# Pairing a minibinder with a strand of an I36 peptidase inhibitor

A tyrosine on a surface loop was the landmark of this site, lying beside a strand whose backbone was available for pairing. The target was a family I36 peptidase inhibitor from an unclassified Actinomadura, and the binder was an 85-residue minibinder. Every structure and binding outcome here was computed, not measured.

Target sequence: MGSTRHRVTRATMVGAIATGILVAAGPVAQAAPVLKDPPCNRGEVCLYRSNQLLTKIPPVRPGECKSVNRSYDYIRNLSDVSQRAWSGNYCEGASTLVIPGQSTYVNFKWSVGGWP

Starting binder: MSDLEKVRKILEEVAKGEVKIEVDEENGIFTLRLPTAEERRRKAKEAFDKLGEEYGENVEMLWYADGTAEITVFAKDEDIYVLFI

In silico complex, binder last:
Amino acid sequence: MGSTRHRVTRATMVGAIATGILVAAGPVAQAAPVLKDPPCNRGEVCLYRSNQLLTKIPPVRPGECKSVNRSYDYIRNLSDVSQRAWSGNYCEGASTLVIPGQSTYVNFKWSVGGWP
Amino acid sequence: MSDLEKVRKILEEVAKGEVKIEVDEENGIFTLRLPTAEERRRKAKEAFDKLGEEYGENVEMLWYADGTAEITVFAKDEDIYVLFI
């Protein structure tokens, strides 16, 4: 968990340079989106909709809430603190914990809150 | 109509004559002072929703534990801030 696996650790399919020779040349189709040259910097929390960056913010502190007016479906937590992705605005409804270094698809969330 | 005036009119609907809207036109800052966190949250939610109707994706809100809220409107020529304190 302390390696690069949290960012983008999936085995790359780029090894297709030796296509047809590599036994492990698997399908390039992954469930996760392909994020070209992600704009998210270290120490930031970045929210995406349909592979487009919506906003990037410093991590939200405990008791704080950042609401957006367009739902996000992917969150990258490149900060050192845990975040919560909330289904409603104002950090209401169901939440998903996003630990430091984690990037994950979420089911159209509307706010980000700090841990706890 | 200017974005400052649009925002002011929306905030007047939110305030409903119940709270004074302090305006710093030079810096694009509106301030509403409310006595409790619950009232701040309620008015901030209403303002965020109404500003979102006008500005779409160009509105964000940061909400503090004490109910203080900062709404940012990314208007064409300037950013406009609405503070609930």

In the starting model, the binder's third strand paired with the target's backbone at C65 and S67, while its second helix lay against that tyrosine, Y90. Each round mutated the parent sequence, meaning the best design so far.

## Round 1: E57R

Binder loop residue E57 lay against target R70 in a salt bridge. Given E57R, predicted binding dropped, and the parent sequence stood. The variant had no reliable pose; the likely trouble was repulsion between neighbouring arginines.

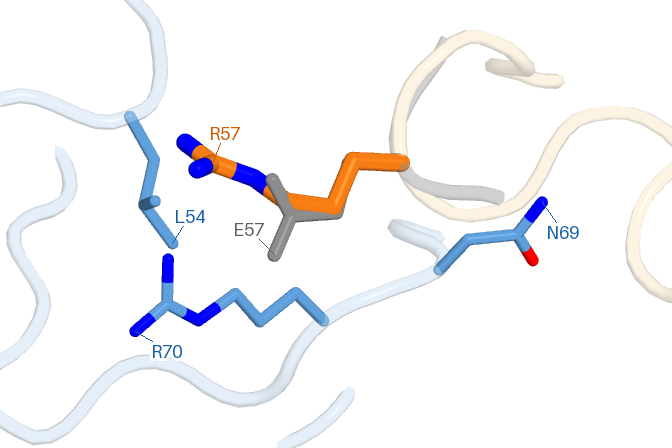
E57R near target N69 and R70, with the old side chain gray, the new one orange and target residues blue. Here and below, any dashes link polar atoms that lie close in one sampled model; the text follows the consensus of the predictions, so the two can differ.

## Round 2: F48I

F48, on the binder's second helix, rested against target S67, V68, N69 and Y90. The computed call on F48I was worse, and it was set aside. The binder could not be placed with confidence, perhaps because a short, branched side chain cannot cover the same surface as a ring.

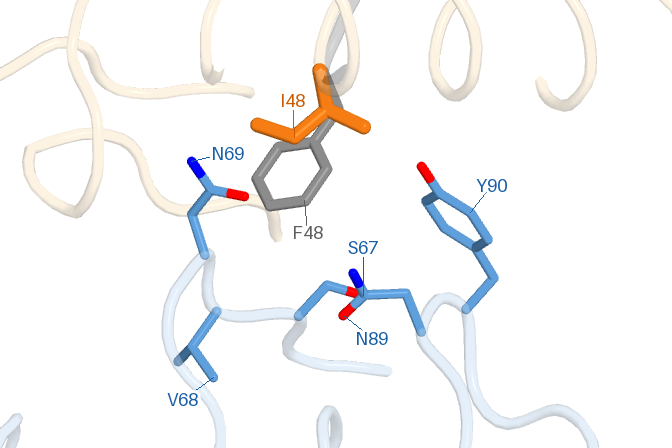
F48I laid onto the earlier pose, beside target S67, V68, N69 and Y90.

## Round 3: F48M

Methionine offered a flexible, unbranched alternative to that same ring. When F48M was introduced, the predicted complex was weaker, so phenylalanine stayed. Again no dependable pose emerged, suggesting that hydrophobicity alone was insufficient here.

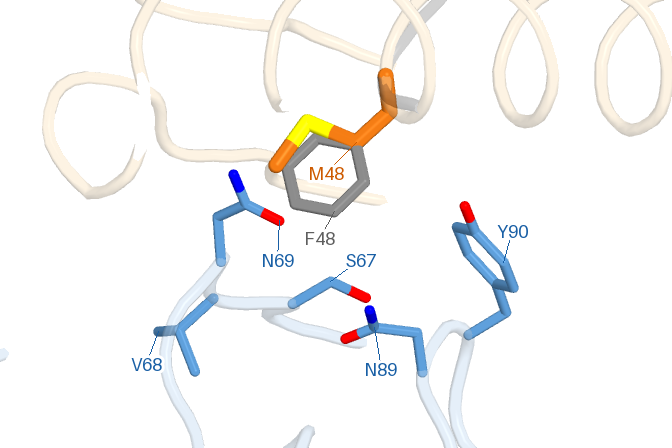
F48M laid onto the earlier pose, beside target S67, V68, N69 and Y90.

## Round 4: W63M

W63, on the binder's third strand, paired backbones with target C65 and leaned against C65 and Y90. W63M was predicted to render the binder far more potent at binding, and it entered the parent sequence. Methionine kept the backbone hydrogen bond but gave up the packing. Lost contacts hardly explain a gain, though the bulky indole may have hindered the strand from seating.

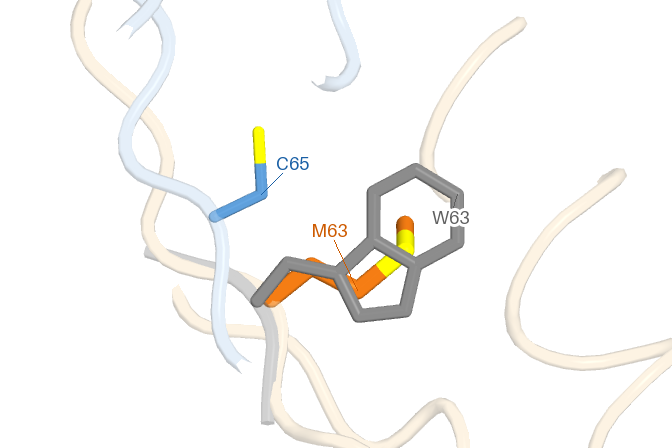
W63M beside target C65, with the old binder laid onto the new pose.

## Round 5: V59A

Binder V59, on the same strand, only grazed target V68 and N69. V59A gave what was expected to be a far poorer binder and was discarded. No trustworthy pose remained. Such light contacts do not account for the loss; valine may have supported the strand itself, as beta-branched residues often do.

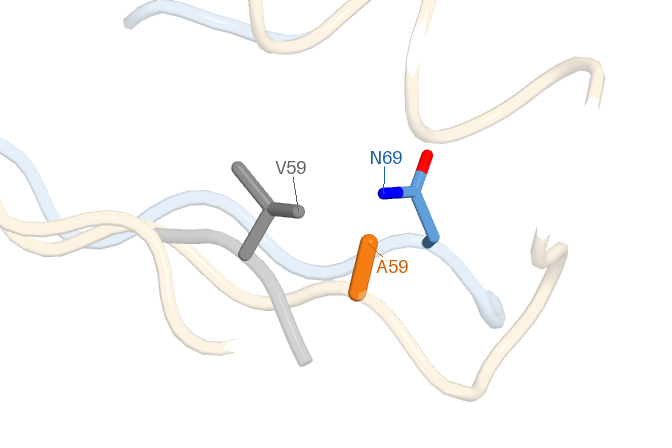
V59A beside target N69.

## Round 6: F48I

F48I returned, now alongside M63, again removing the ring that met target S67, V68, N69 and Y90. Modelled binding worsened greatly, and the parent sequence was retained. The pose was once more uncertain, so the need for a broad aromatic surface apparently persisted.

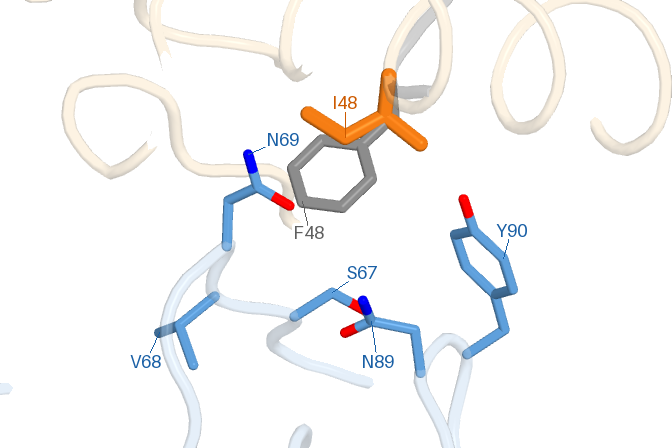
F48I overlaid on the earlier pose, with target S67, V68, N69 and Y90.

## Round 7: A65P

Binder loop residue A65 touched target G63 and, in this parent sequence, shared a backbone hydrogen bond with it. With A65P, predicted binding rose, and the mutation was kept.

Proline, which lacks an amide hydrogen, still touched G63 but made no such bond. The pose shifted: binder E60 gained packing against target T55, while binder K45 lost a backbone hydrogen bond to target Y90. A stiffer loop may have outweighed the lost bonds.

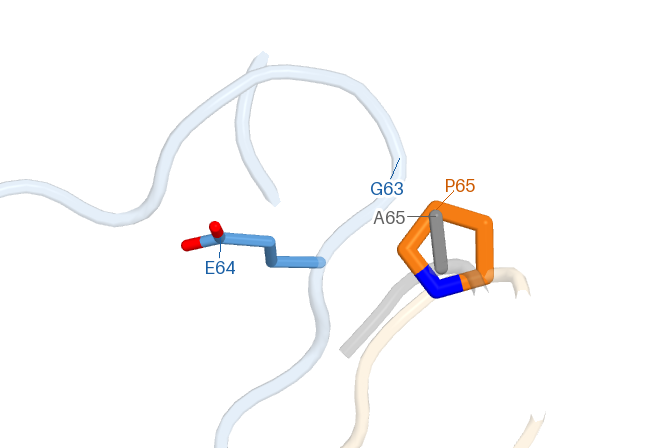
A65P beside target G63 and E64.

## Round 8: D49E

D49, on the binder's second helix, hydrogen-bonded to target Y90. The computed verdict on D49E was better, and it joined the parent sequence. Glutamate preserved the bond in a shifted pose, and its extra methylene plausibly let it reach the tyrosine more comfortably.

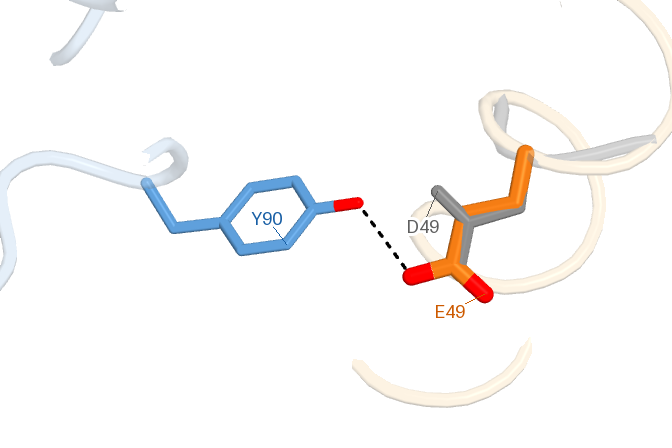
D49E beside target Y90, with the old binder laid onto the new pose.

## Round 9: D79R

D79, on the binder's fifth strand, had no lasting contact with the target. With D79R, the modelled complex was about as tight as before, and the mutation was not adopted. Arginine found no steady partner either, probably explaining why charge reversal mattered little. The binder moved, and its E60 lost contact with target V68.

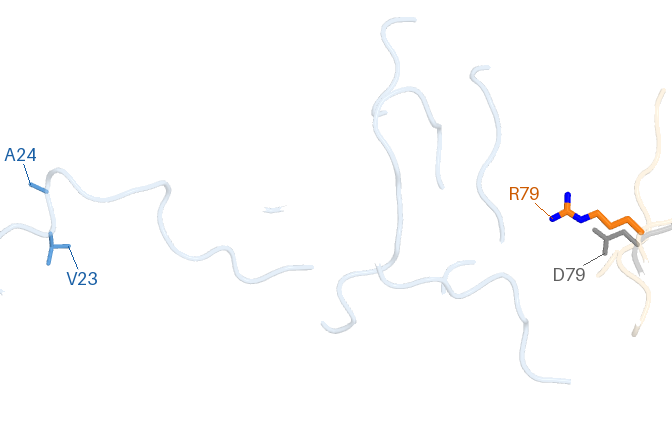
D79R with target V23 and A24.

## Round 10: F74Q

F74, on the binder's fourth strand, also lacked a consistent target contact. F74Q was predicted to leave the binder about equally potent, and the parent sequence stood. In a shifted pose, glutamine brushed target R10, presumably too lightly to matter, and binder E60 again left target V68.

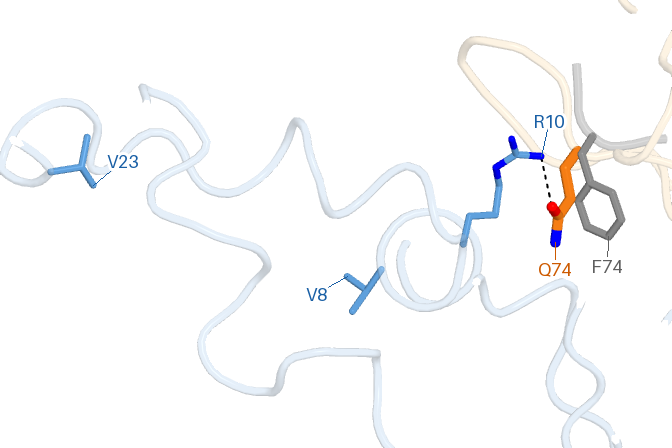
F74Q with target V8, R10 and V23.

## Round 11: L62V

L62, on the binder's pairing strand, lay against target K66. L62V yielded a far poorer predicted binder and was dropped. Valine still met K66, while the pose shifted and binder E60 parted from target V68. That contact had gone without penalty in rounds 9 and 10, so the contacts leave this result unexplained.

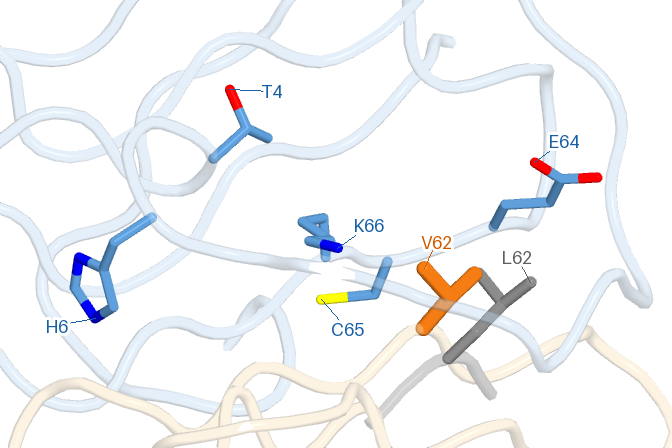
L62V with target E64, C65 and K66.

## Round 12: E60L

Binder E60, on the same strand, hydrogen-bonded to target T55, formed a salt bridge with K66, and nestled against both and V68. Under E60L, computed binding worsened sharply, so glutamate stayed. No convincing pose was found, most likely because leucine could supply neither polar interaction.

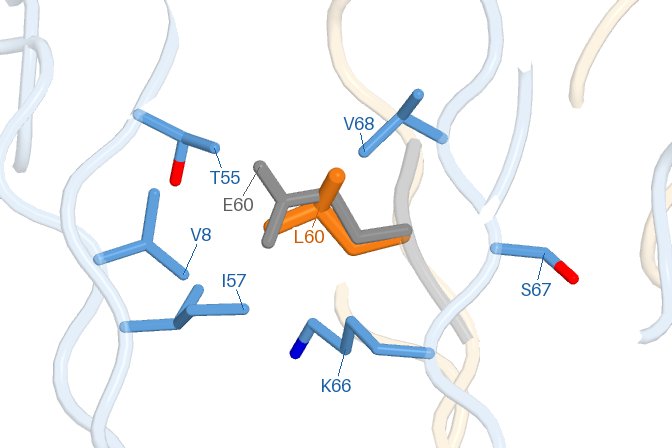
E60L laid onto the earlier pose, among target T55, K66 and V68.

## Round 13: G52Q

G52, on the binder's second helix, made glancing contact with target N69. Given G52Q, predicted binding fell steeply, and the parent sequence was unchanged. The binder's placement became uncertain. Glycine may have allowed a close approach that left no room for glutamine.

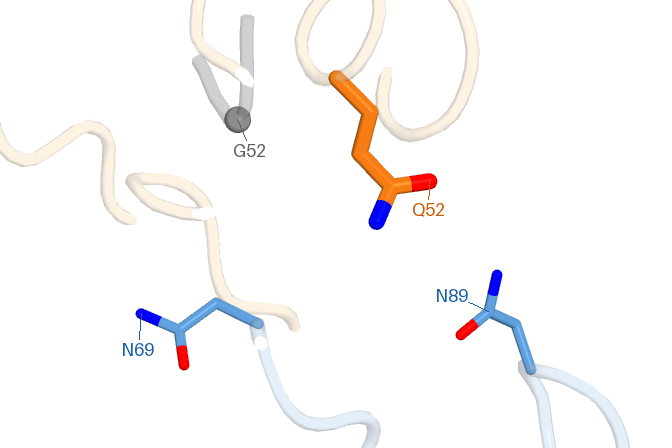
G52Q with target N69 and N89.

## Round 14: K9E+Y64A+Y81F

Binder Y64, on the third strand, rested on target E64; binder K9 on the first helix and Y81 on the fifth strand had no stable target contacts. When K9E+Y64A+Y81F was introduced, the predicted complex was tighter, and all three were carried forward.

The pose shifted, A64 only skimmed target G63 and E64, and E9 and F81 remained unengaged. Less bulk at position 64 might have helped, but no mutation was tested alone, so none can take the credit.

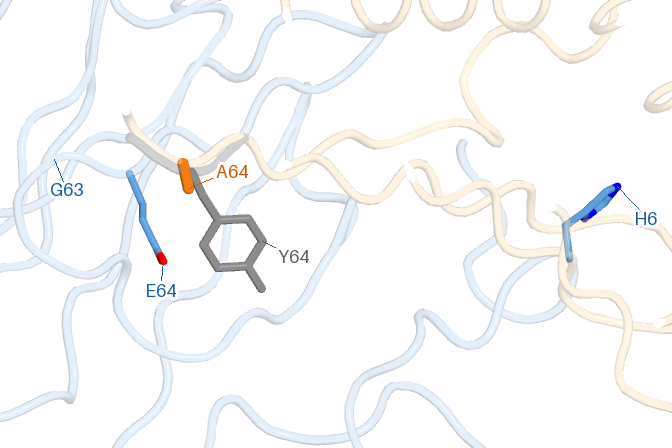
Y64A with target H6, G63 and E64.

## Round 15: K45W

K45, on the binder's second helix, lay along target Y90 and formed a salt bridge with E92. K45W was expected to make the binder far less potent and was not kept. It gave no reliable pose. Tryptophan cannot form the salt bridge, and its bulk may also have crowded Y90.

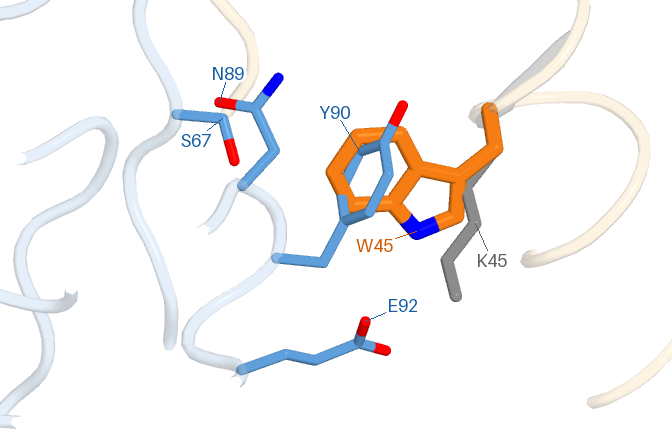
K45W laid onto the earlier pose, near target Y90 and E92.

## Round 16: F81D

Binder F81, on the fifth strand, made no persistent target contact. F81D was predicted to be roughly on par with the parent sequence, which was retained. The pose shifted, but aspartate was likewise unengaged, suggesting that this position contributed little to the interface.

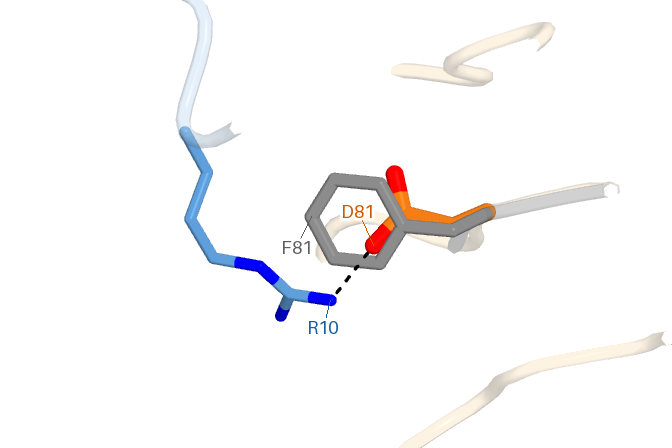
F81D with target R10.

## The final design

The best design came from round 14 and carried K9E+D49E+W63M+Y64A+A65P+Y81F. Its predicted binding was far better than that of the start, and its interface was modelled with confidence.

Final binder: MSDLEKVREILEEVAKGEVKIEVDEENGIFTLRLPTAEERRRKAKEAFEKLGEEYGENVEMLMAPDGTAEITVFAKDEDIFVLFI

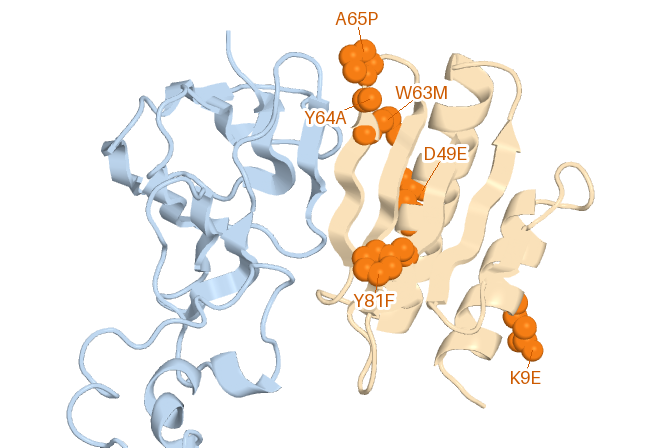
The final complex, with the target pale blue, the binder pale orange and side chains that differ from the start as orange spheres.

## What this target wants from a binder

The predictions favored a binder strand paired through M61 and M63 with the backbone of target S67 and C65. Along it, they preferred valine at 59, glutamate at 60 for target T55 and K66, leucine at 62 against K66, and methionine over tryptophan at 63. Proline at 65 suited the following loop, beside target G63.

Around target Y90, they favored a binder helix presenting lysine at 45, within reach of target E92, an aromatic phenylalanine at 48, and glutamate over aspartate at 49. Glycine was preferred at 52, where the final model showed a backbone hydrogen bond to target N69, and glutamate at loop position 57 beside target R70.

The models argued against a positive charge at binder position 57, hydrophobic replacements at 45 or 60, aliphatic substitutes at 48, added bulk at 52, and shorter side chains at 59 or 62. The substitutions tried singly at 74, 79 and 81 made little predicted difference.